# Fitting a minibinder to a Phenylobacterium endonuclease/exonuclease/phosphatase family protein

How can a small protein hold a surface that mixes backbone polar groups, greasy side chains and charges? Each polar group buried needs a hydrogen-bond partner, while the hydrophobic patches need a close fit. That was the problem posed by this endonuclease/exonuclease/phosphatase family protein from Phenylobacterium sp. All structures and binding effects here were predicted by computer, and none was measured.

The target: MPRIATYNVHRCVGNDRRLNVARIAEVLARLEPDIVALQELDVGRARTGHVDQAHEIARRLDMACHFHAALTVEEERYGDAILTCFPERLVQVGPLPGYERIPQLEPRGALWVEVEVESKPLQVINTHLGLVPREQQIQARWLASPAWLEHPQCQGAKILLGDFNATGASLVYRTLSAKLQPARRL

The 68-residue starting binder: RAEVEVRVERTSSGKIVVQVRQRYEDEEISLSGTMIGIADDEEDAELITEAFREAQRALEEQEELARQ

Co-folded model of the target and the binder:
């Protein structure tokens, strides 16, 4: 069975306010994971020493890495990643919709990797939802639509993971339970 | 401290939804995340459920070791 871990890593800054990418990778490595989904990674950002945090963690875990920048300013990128040692392919990346009434809210994204587990596909979608409940509702409905979870290529076992924030986790769960339609007979 | 809450429900459409919330916390770092699995049949649901239970066991073992 695949071991799956997902964490918001806070730009690899701990409770001691110290930047330490190796420490994050060590915690992950001890779980012996097969699939890792991370949020809040800095790539090439001055505030974290111009490090590609996504690929540094992947290198330490000996995994393939797919990173998607939810925010890009020149060479500085910030976003989410899916890492795995299993056969995989990147299916899609993209932005999540924002809340039109508060356009200043931080941009959010998602990425989707198909992973092969024991010769079967597993659909893995990593995201980091916004903090405002109305924005979370909009984003959850978008992820539950043909844009993502109802996409024609999104077949078989599916895992939506990441940082949904406390209110967002309940909204995502209810949205998925209500919106996904039963398959027609046969 | 690792905290895992597993919920498994069937929707009215017959889909199986599994939710796990994960936290890892020691003196230096605090990490969290959520996983929601969706399956159309029992075979895929068992795959997801067992993967989430395995992740839960791994977190509990690592938290115990980190506290020593």
């Amino acid at each position: 069975m695949p071991r799956i871990a997902t964490y918001n890593v806070h730009r690899c800054v701990g409770n001691d306010r110290r930047l330490n990418v190796a420490r994050i990778a060590e915690v992950l490595a001890r779980l012996e994971p097969d699939i890792v989904a991370l949020q809040e990674l800095d790539v090439g950002r001055a505030r974290t020493g111009h490090v590609d945090q996504a690929h540094e963690i992947a290198r330490r875990l000996d995994m393939a890495c797919h990173f998607h920048a939810a925010l890009t300013v020149e060479e500085e990128r910030y976003g989410d990643a899916i890492l795995t040692c299993f056969p995989e392919r990147l299916v899609q990346v993209g932005p999540l919709p924002g809340y039109e009434r508060i356009p200043q809210l931080e941009p959010r994204g998602a990425l989707w990797v198909e992973v092969e587990v024991e010769s079967k596909p597993l659909q893995v979608i990593n995201t980091h939802l916004g903090l405002v409940p109305r924005e979370q509702q909009i984003q959850a409905r978008w992820l539950a639509s043909p844009a993502w979870l109802e996409h024609p290529q999104c077949q078989g076992a599916k895992i939506l993971l990441g940082d949904f924030n406390a209110t967002g986790a309940s909204l995502v769960y209810r949205t998925l339970s209500a919106k996904l339609q039963p398959a027609r007979r046969l | 401290r690792a905290e895992v809450e597993v919920r498994v429900e069937r929707t009215s459409s017959g889909k199986i939804v599994v939710q796990v919330r994960q936290r890892y916390e020691d003196e230096e770092i605090s990490l969290s995340g959520t996983m929601i699995g969706i399956a159309d049949d029992e075979e895929d649901a068992e795959l997801i459920t067992e993967a989430f239970r395995e992740a839960q066991r791994a977190l509990e073992e690592q938290e115990e070791l980190a506290r020593q």

In the starting model, the binder's fourth strand formed backbone hydrogen bonds with target N8, K158, L160 and G162. Its helix ran past the target's N-terminus, and its first two strands lay near target Y173 and L180. Each mutant was made from, and compared with, the best design so far, called the parent sequence.

## 1. I29S, S32M, I38Y and Q62W

With I29S, S32M, I38Y and Q62W, the binder was far less likely to bind, by the model. Serine gave up loop residue I29's contacts with target R23, I24 and V27, and M32 lost the backbone bond to target N8. Y38 added a hydrogen bond to target L176's backbone, while W62 kept the same neighbours. The losses plausibly outweighed that gain, though no mutation was isolated.

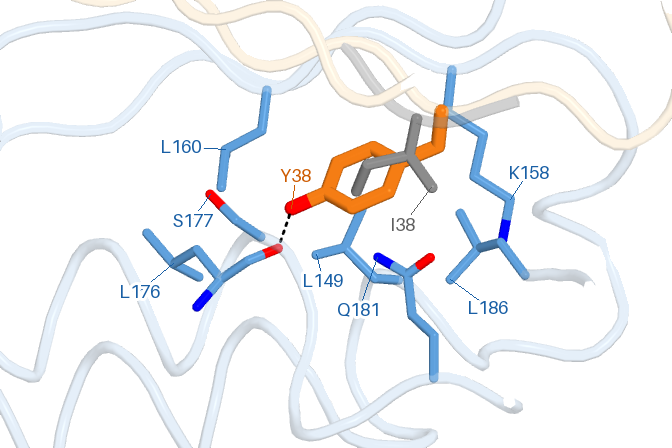
I38Y near target L149, K158 and L176, with the old side chain gray, the new one orange and target residues blue. Only one of the repeated predictions is pictured each time, with dashes for its possible hydrogen bonds; the description keeps to bonds found in a majority of the models.

## 2. L47F

L47F improved the modelled interface. On the binder's helix, leucine had touched only target M1, whereas phenylalanine also reached P2, V117, K120 and L122. The larger ring probably filled this mostly nonpolar patch better, outweighing a lost salt bridge from binder E43 to target K120. This mutant became the parent sequence.

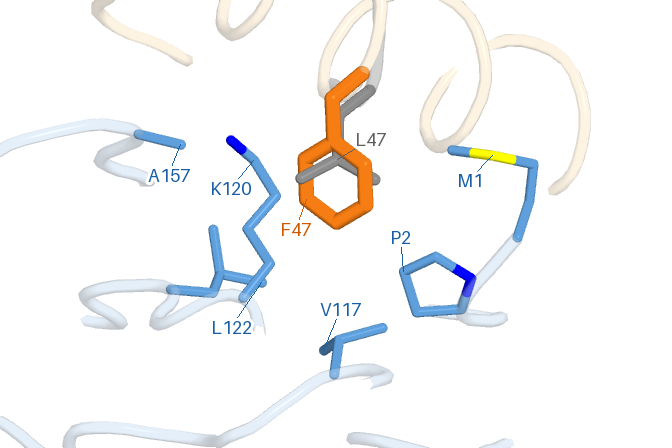
L47F among target M1, P2, V117, K120 and L122.

## 3. R7F, T34S, A51V and Q62Y

Together, R7F, T34S, A51V and Q62Y made no clear difference to predicted binding, and were not kept. F7 lost arginine's contact with target Y173, while S34 preserved the backbone bond to target G162. On the helix, V51 additionally reached target I4, and Y62 traded a hydrogen bond to target V27 for broader packing. Gains and losses may have cancelled.

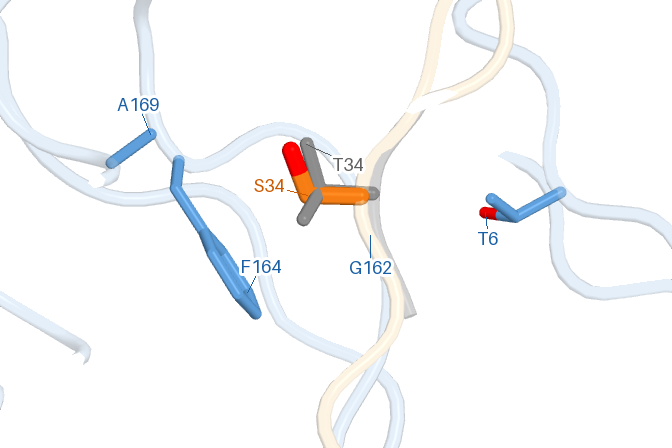
T34S beside target G162 and F164.

## 4. K15R, E28R, G33Q and L59E

The modelled interface deteriorated sharply with K15R, E28R, G33Q and L59E. Binder loop residue E28 had formed a salt bridge with target R23, and arginine put like charges together instead. Binder S32, beside the enlarged position 33, also lost its backbone bond. Either change could have hurt, despite a new salt bridge from R15 to target E150 and a hydrogen bond from E59 to target Y7.

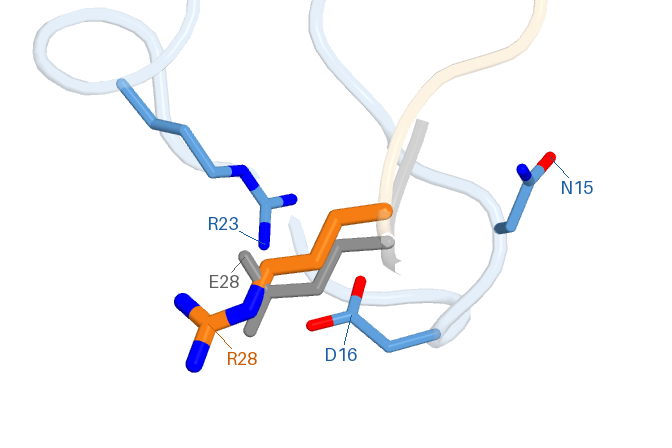
E28R near target N15, D16 and R23.

## 5. K15Y

By the model, K15Y made the binder more likely to bind. Lysine on the second strand had rested against target L180, yet tyrosine found no stable partner. Instead, binder S12 and S13 gained hydrogen bonds to L180's backbone, while some packing around target V172 and Y173 was lost. The benefit may have been indirect, through a resettled loop. K15Y joined the parent sequence.

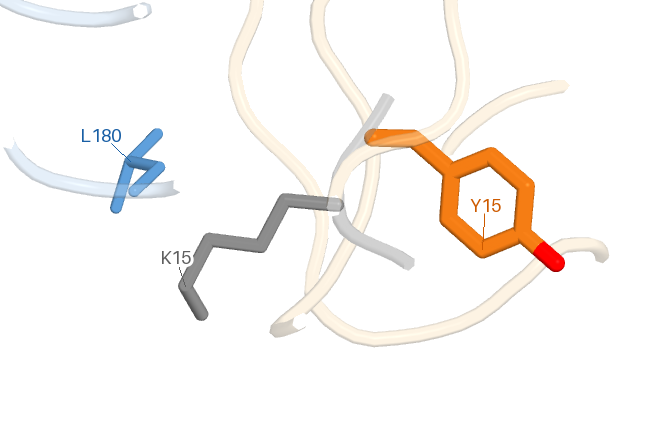
K15Y with target L180.

## 6. I38V

I38V left the modelled interface about as good as before. The shorter side chain on the fourth strand lost target L149 but still met K158 and L176, and the backbone bond to K158 survived. Isoleucine's extra carbon seemed dispensable. The parent sequence stayed as it was.

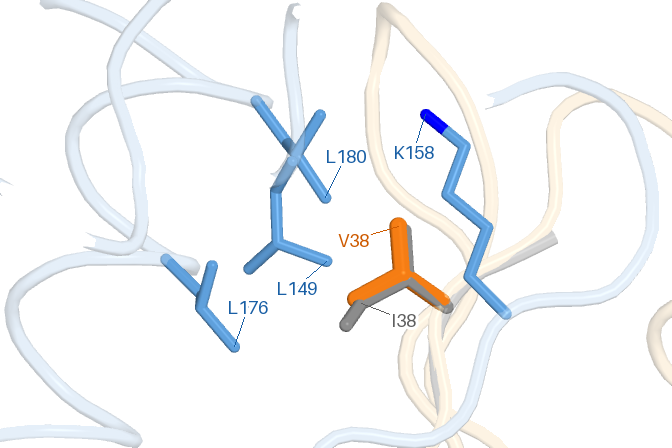
I38V among target L149, K158, L176 and L180.

## 7. E50A

Predicted binding hardly changed with E50A, which was set aside. Alanine touched target M1 just as glutamate had, suggesting that this helix position had little use for a charge.

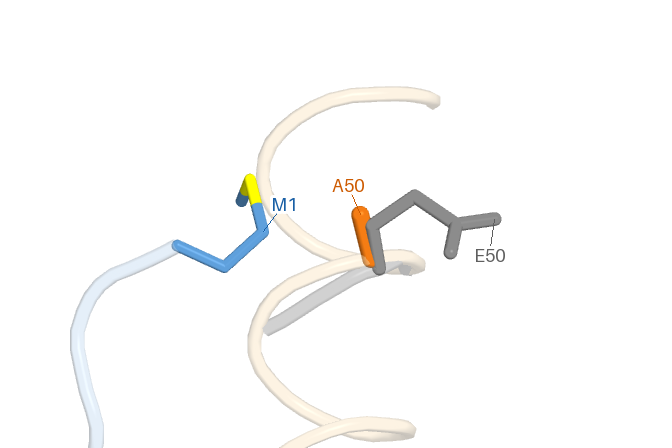
E50A next to target M1.

## 8. A39T

A39T made binding much less likely, by the model. Alanine on the fourth strand had only grazed target G156, and threonine did little more, brushing A157 too. Yet the binder shifted, losing contacts with target Y173 and L180. A branched side chain may have been awkward here, but the local contacts did not explain so large an effect.

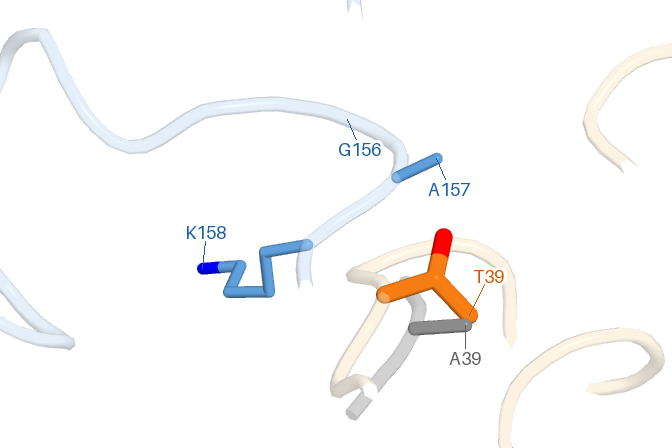
A39T near target G156, A157 and K158.

## 9. I36P

I36P caused a severe deterioration of the modelled interface, with no reliable placement for the binder. I36 had paired its backbone with target L160 and nestled against F164, Y173 and L176. Proline lacks a backbone NH and fits strands poorly, so it probably disrupted both pairing and packing.

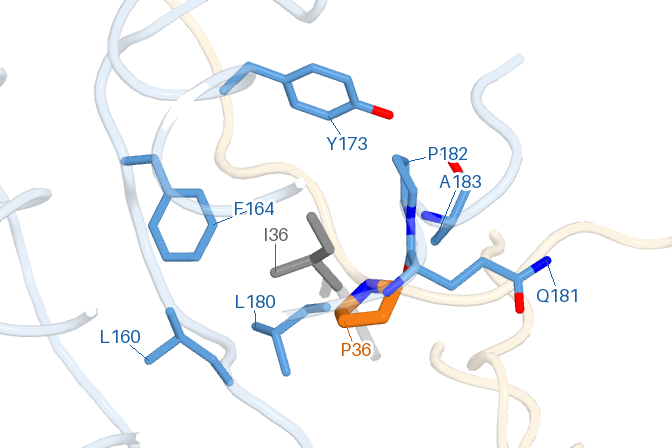
I36P with target L160, F164 and Y173.

## 10. I29E, G33N, G37N and L59Y

The mutant carrying I29E, G33N, G37N and L59Y was far less likely to bind, by the model, and its position was uncertain. Glutamate put a charge where I29 had met target I24 and V27. Asparagines replaced two fourth-strand glycines that skimmed the target, and tyrosine enlarged a helix residue touching target L31. Poorly accommodated charge or crowding could have been responsible.

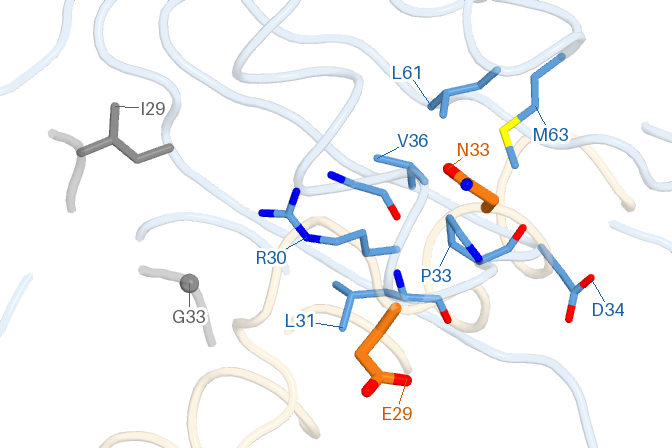
I29E and G33N, overlaid on the parent sequence's pose, with target residues including L28, R30 and L31.

## 11. D26E, S32T, G33K and R57Y

With D26E, S32T, G33K and R57Y, the modelled interface deteriorated. K33 reached target D163 and Y57 reached target T6, but the binder moved, T32 lost the backbone bond to target N8, and E26 made no lasting contact. The new contacts apparently could not make up for disturbed backbone pairing.

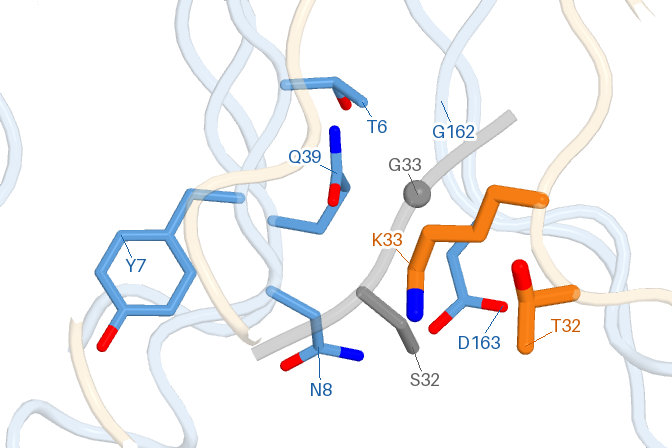
G33K and S32T near target Y7, N8, G162 and D163.

## 12. E9D, L31R, I38Q and R57H

Combining E9D, L31R, I38Q and R57H greatly lowered the predicted likelihood of binding, leaving no dependable pose. Binder L31 had lain against target Y7 and I24, and binder I38 against target L149 and L176, so polar replacements probably suited both places badly. E9D also shortened a hydrogen-bond partner of target Y173, whereas R57 had no regular contact to lose. Their separate effects remained unknown.

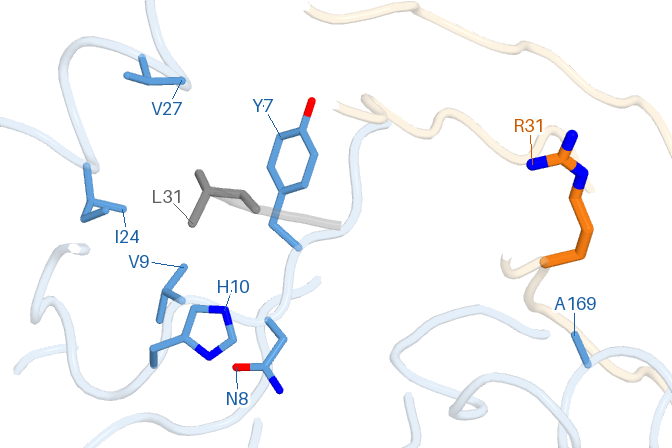
L31R, superimposed on the parent sequence's pose, near target Y7 and I24.

## 13. R23E

R23E left the binder about as likely to bind, by the model, and was not adopted. Both side chains at this third-strand position only brushed target Y7, which may explain why reversing the charge mattered so little.

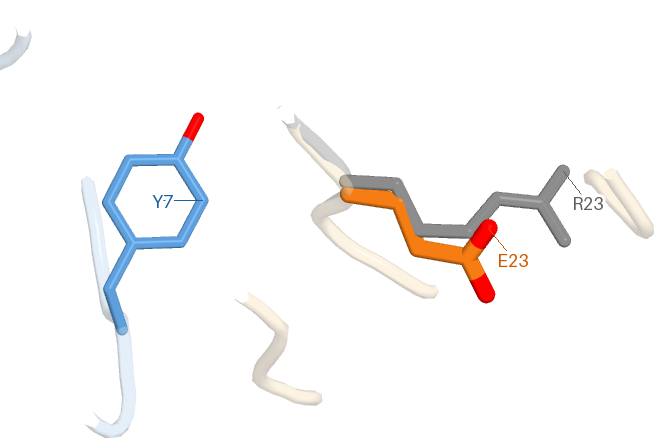
R23E beside target Y7.

## 14. T34V

The modelled interface held steady with T34V, so the parent sequence was retained. Valine resembles threonine in shape but lacks its hydroxyl, and it kept the backbone bond to target G162 and the contact with F164. The hydroxyl appeared unnecessary.

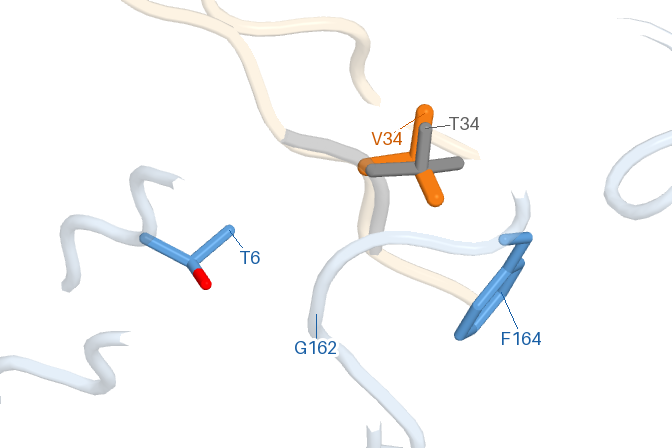
T34V with target T6, G162 and F164.

## 15. E28L, L31F, I36Y and F47T

E28L, L31F, I36Y and F47T together made the modelled interface much worse. The binder shifted, and L28 and F31 held no consistent contacts. Y36 lost the backbone bond to target L160, and T47 left the patch that phenylalanine had filled. With so many anchors altered, none could be singled out.

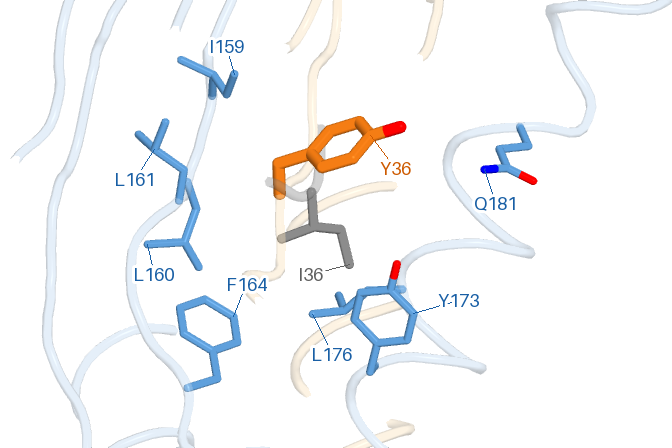
I36Y among target L160, L161, F164, Y173 and L176.

## 16. T11K, S12P, Q19E and I38V

With T11K, S12P, Q19E and I38V, the binder was more likely to bind, by the model. K11, on the first strand, gained a hydrogen bond to target S177. P12 exchanged serine's hydrogen bond to target L180 for a seat against Q181 and P182, and may have stiffened the loop. E19 remained peripheral, and V38 kept its backbone bond. Since I38V alone had been neutral, the gain probably involved the other mutations. All four entered the parent sequence.

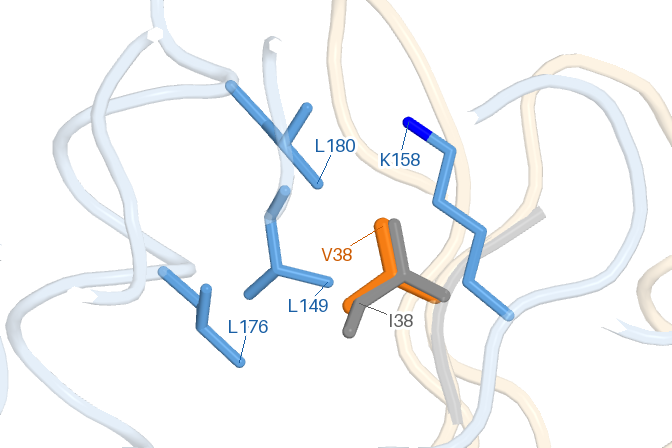
I38V near target L149, K158 and L176.

## 17. F47A, E50Q, F52E and E54M

The modelled interface deteriorated drastically under F47A, E50Q, F52E and E54M, and the binder could not be placed with confidence. These helix mutations removed the ring at 47, charged a hydrophobic contact with target I159, and eliminated E54's salt bridge to target R3. Given the earlier tolerance of E50A, E50Q seemed the least likely cause.

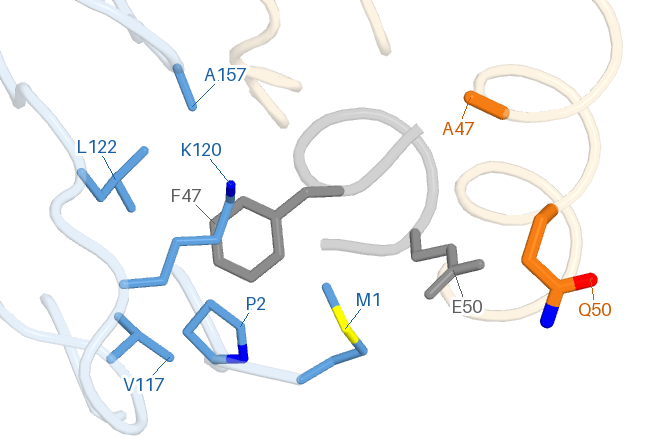
F47A and E50Q, laid over the parent sequence's pose, near target M1, P2, V117 and L122.

## What this target wants from a binder

The best design was mutant 16, carrying T11K, S12P, K15Y, Q19E, I38V and L47F. Its interface was confidently modelled, and it was predicted to be far more likely to bind than the starting binder.

Its sequence: RAEVEVRVERKPSGYIVVEVRQRYEDEEISLSGTMIGVADDEEDAEFITEAFREAQRALEEQEELARQ

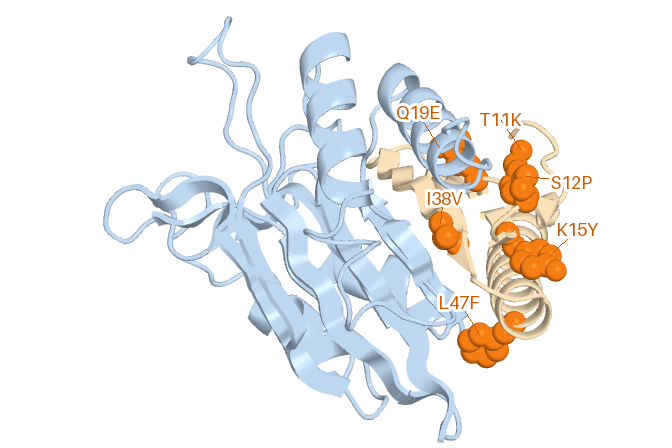
The final complex, with the target pale blue, the binder pale orange and side chains that differ from the start as orange spheres.

The predictions favored an intact fourth strand, with binder positions 32, 34, 36 and 38 bonded to the target's backbone. Isoleucine suited 36, threonine or valine suited 34, and isoleucine or valine suited 38. On the helix, they favored phenylalanine at 47, against target M1, P2, V117 and L122. Near target L180, they favored tyrosine at 15, apparently indirectly, and a combination including lysine at 11 and proline at 12.

Evidence from combined mutations, which was less certain, supported keeping binder I29, L31 and F52 hydrophobic, and E28 and E54 acidic opposite target R23 and R3. Binder positions 23 and 50 tolerated the changes tried.

The predictions argued against proline at binder position 36 and threonine at 39. Every mutant that enlarged binder S32 or G33 also fared worse, though always with other mutations present, so both are best kept small.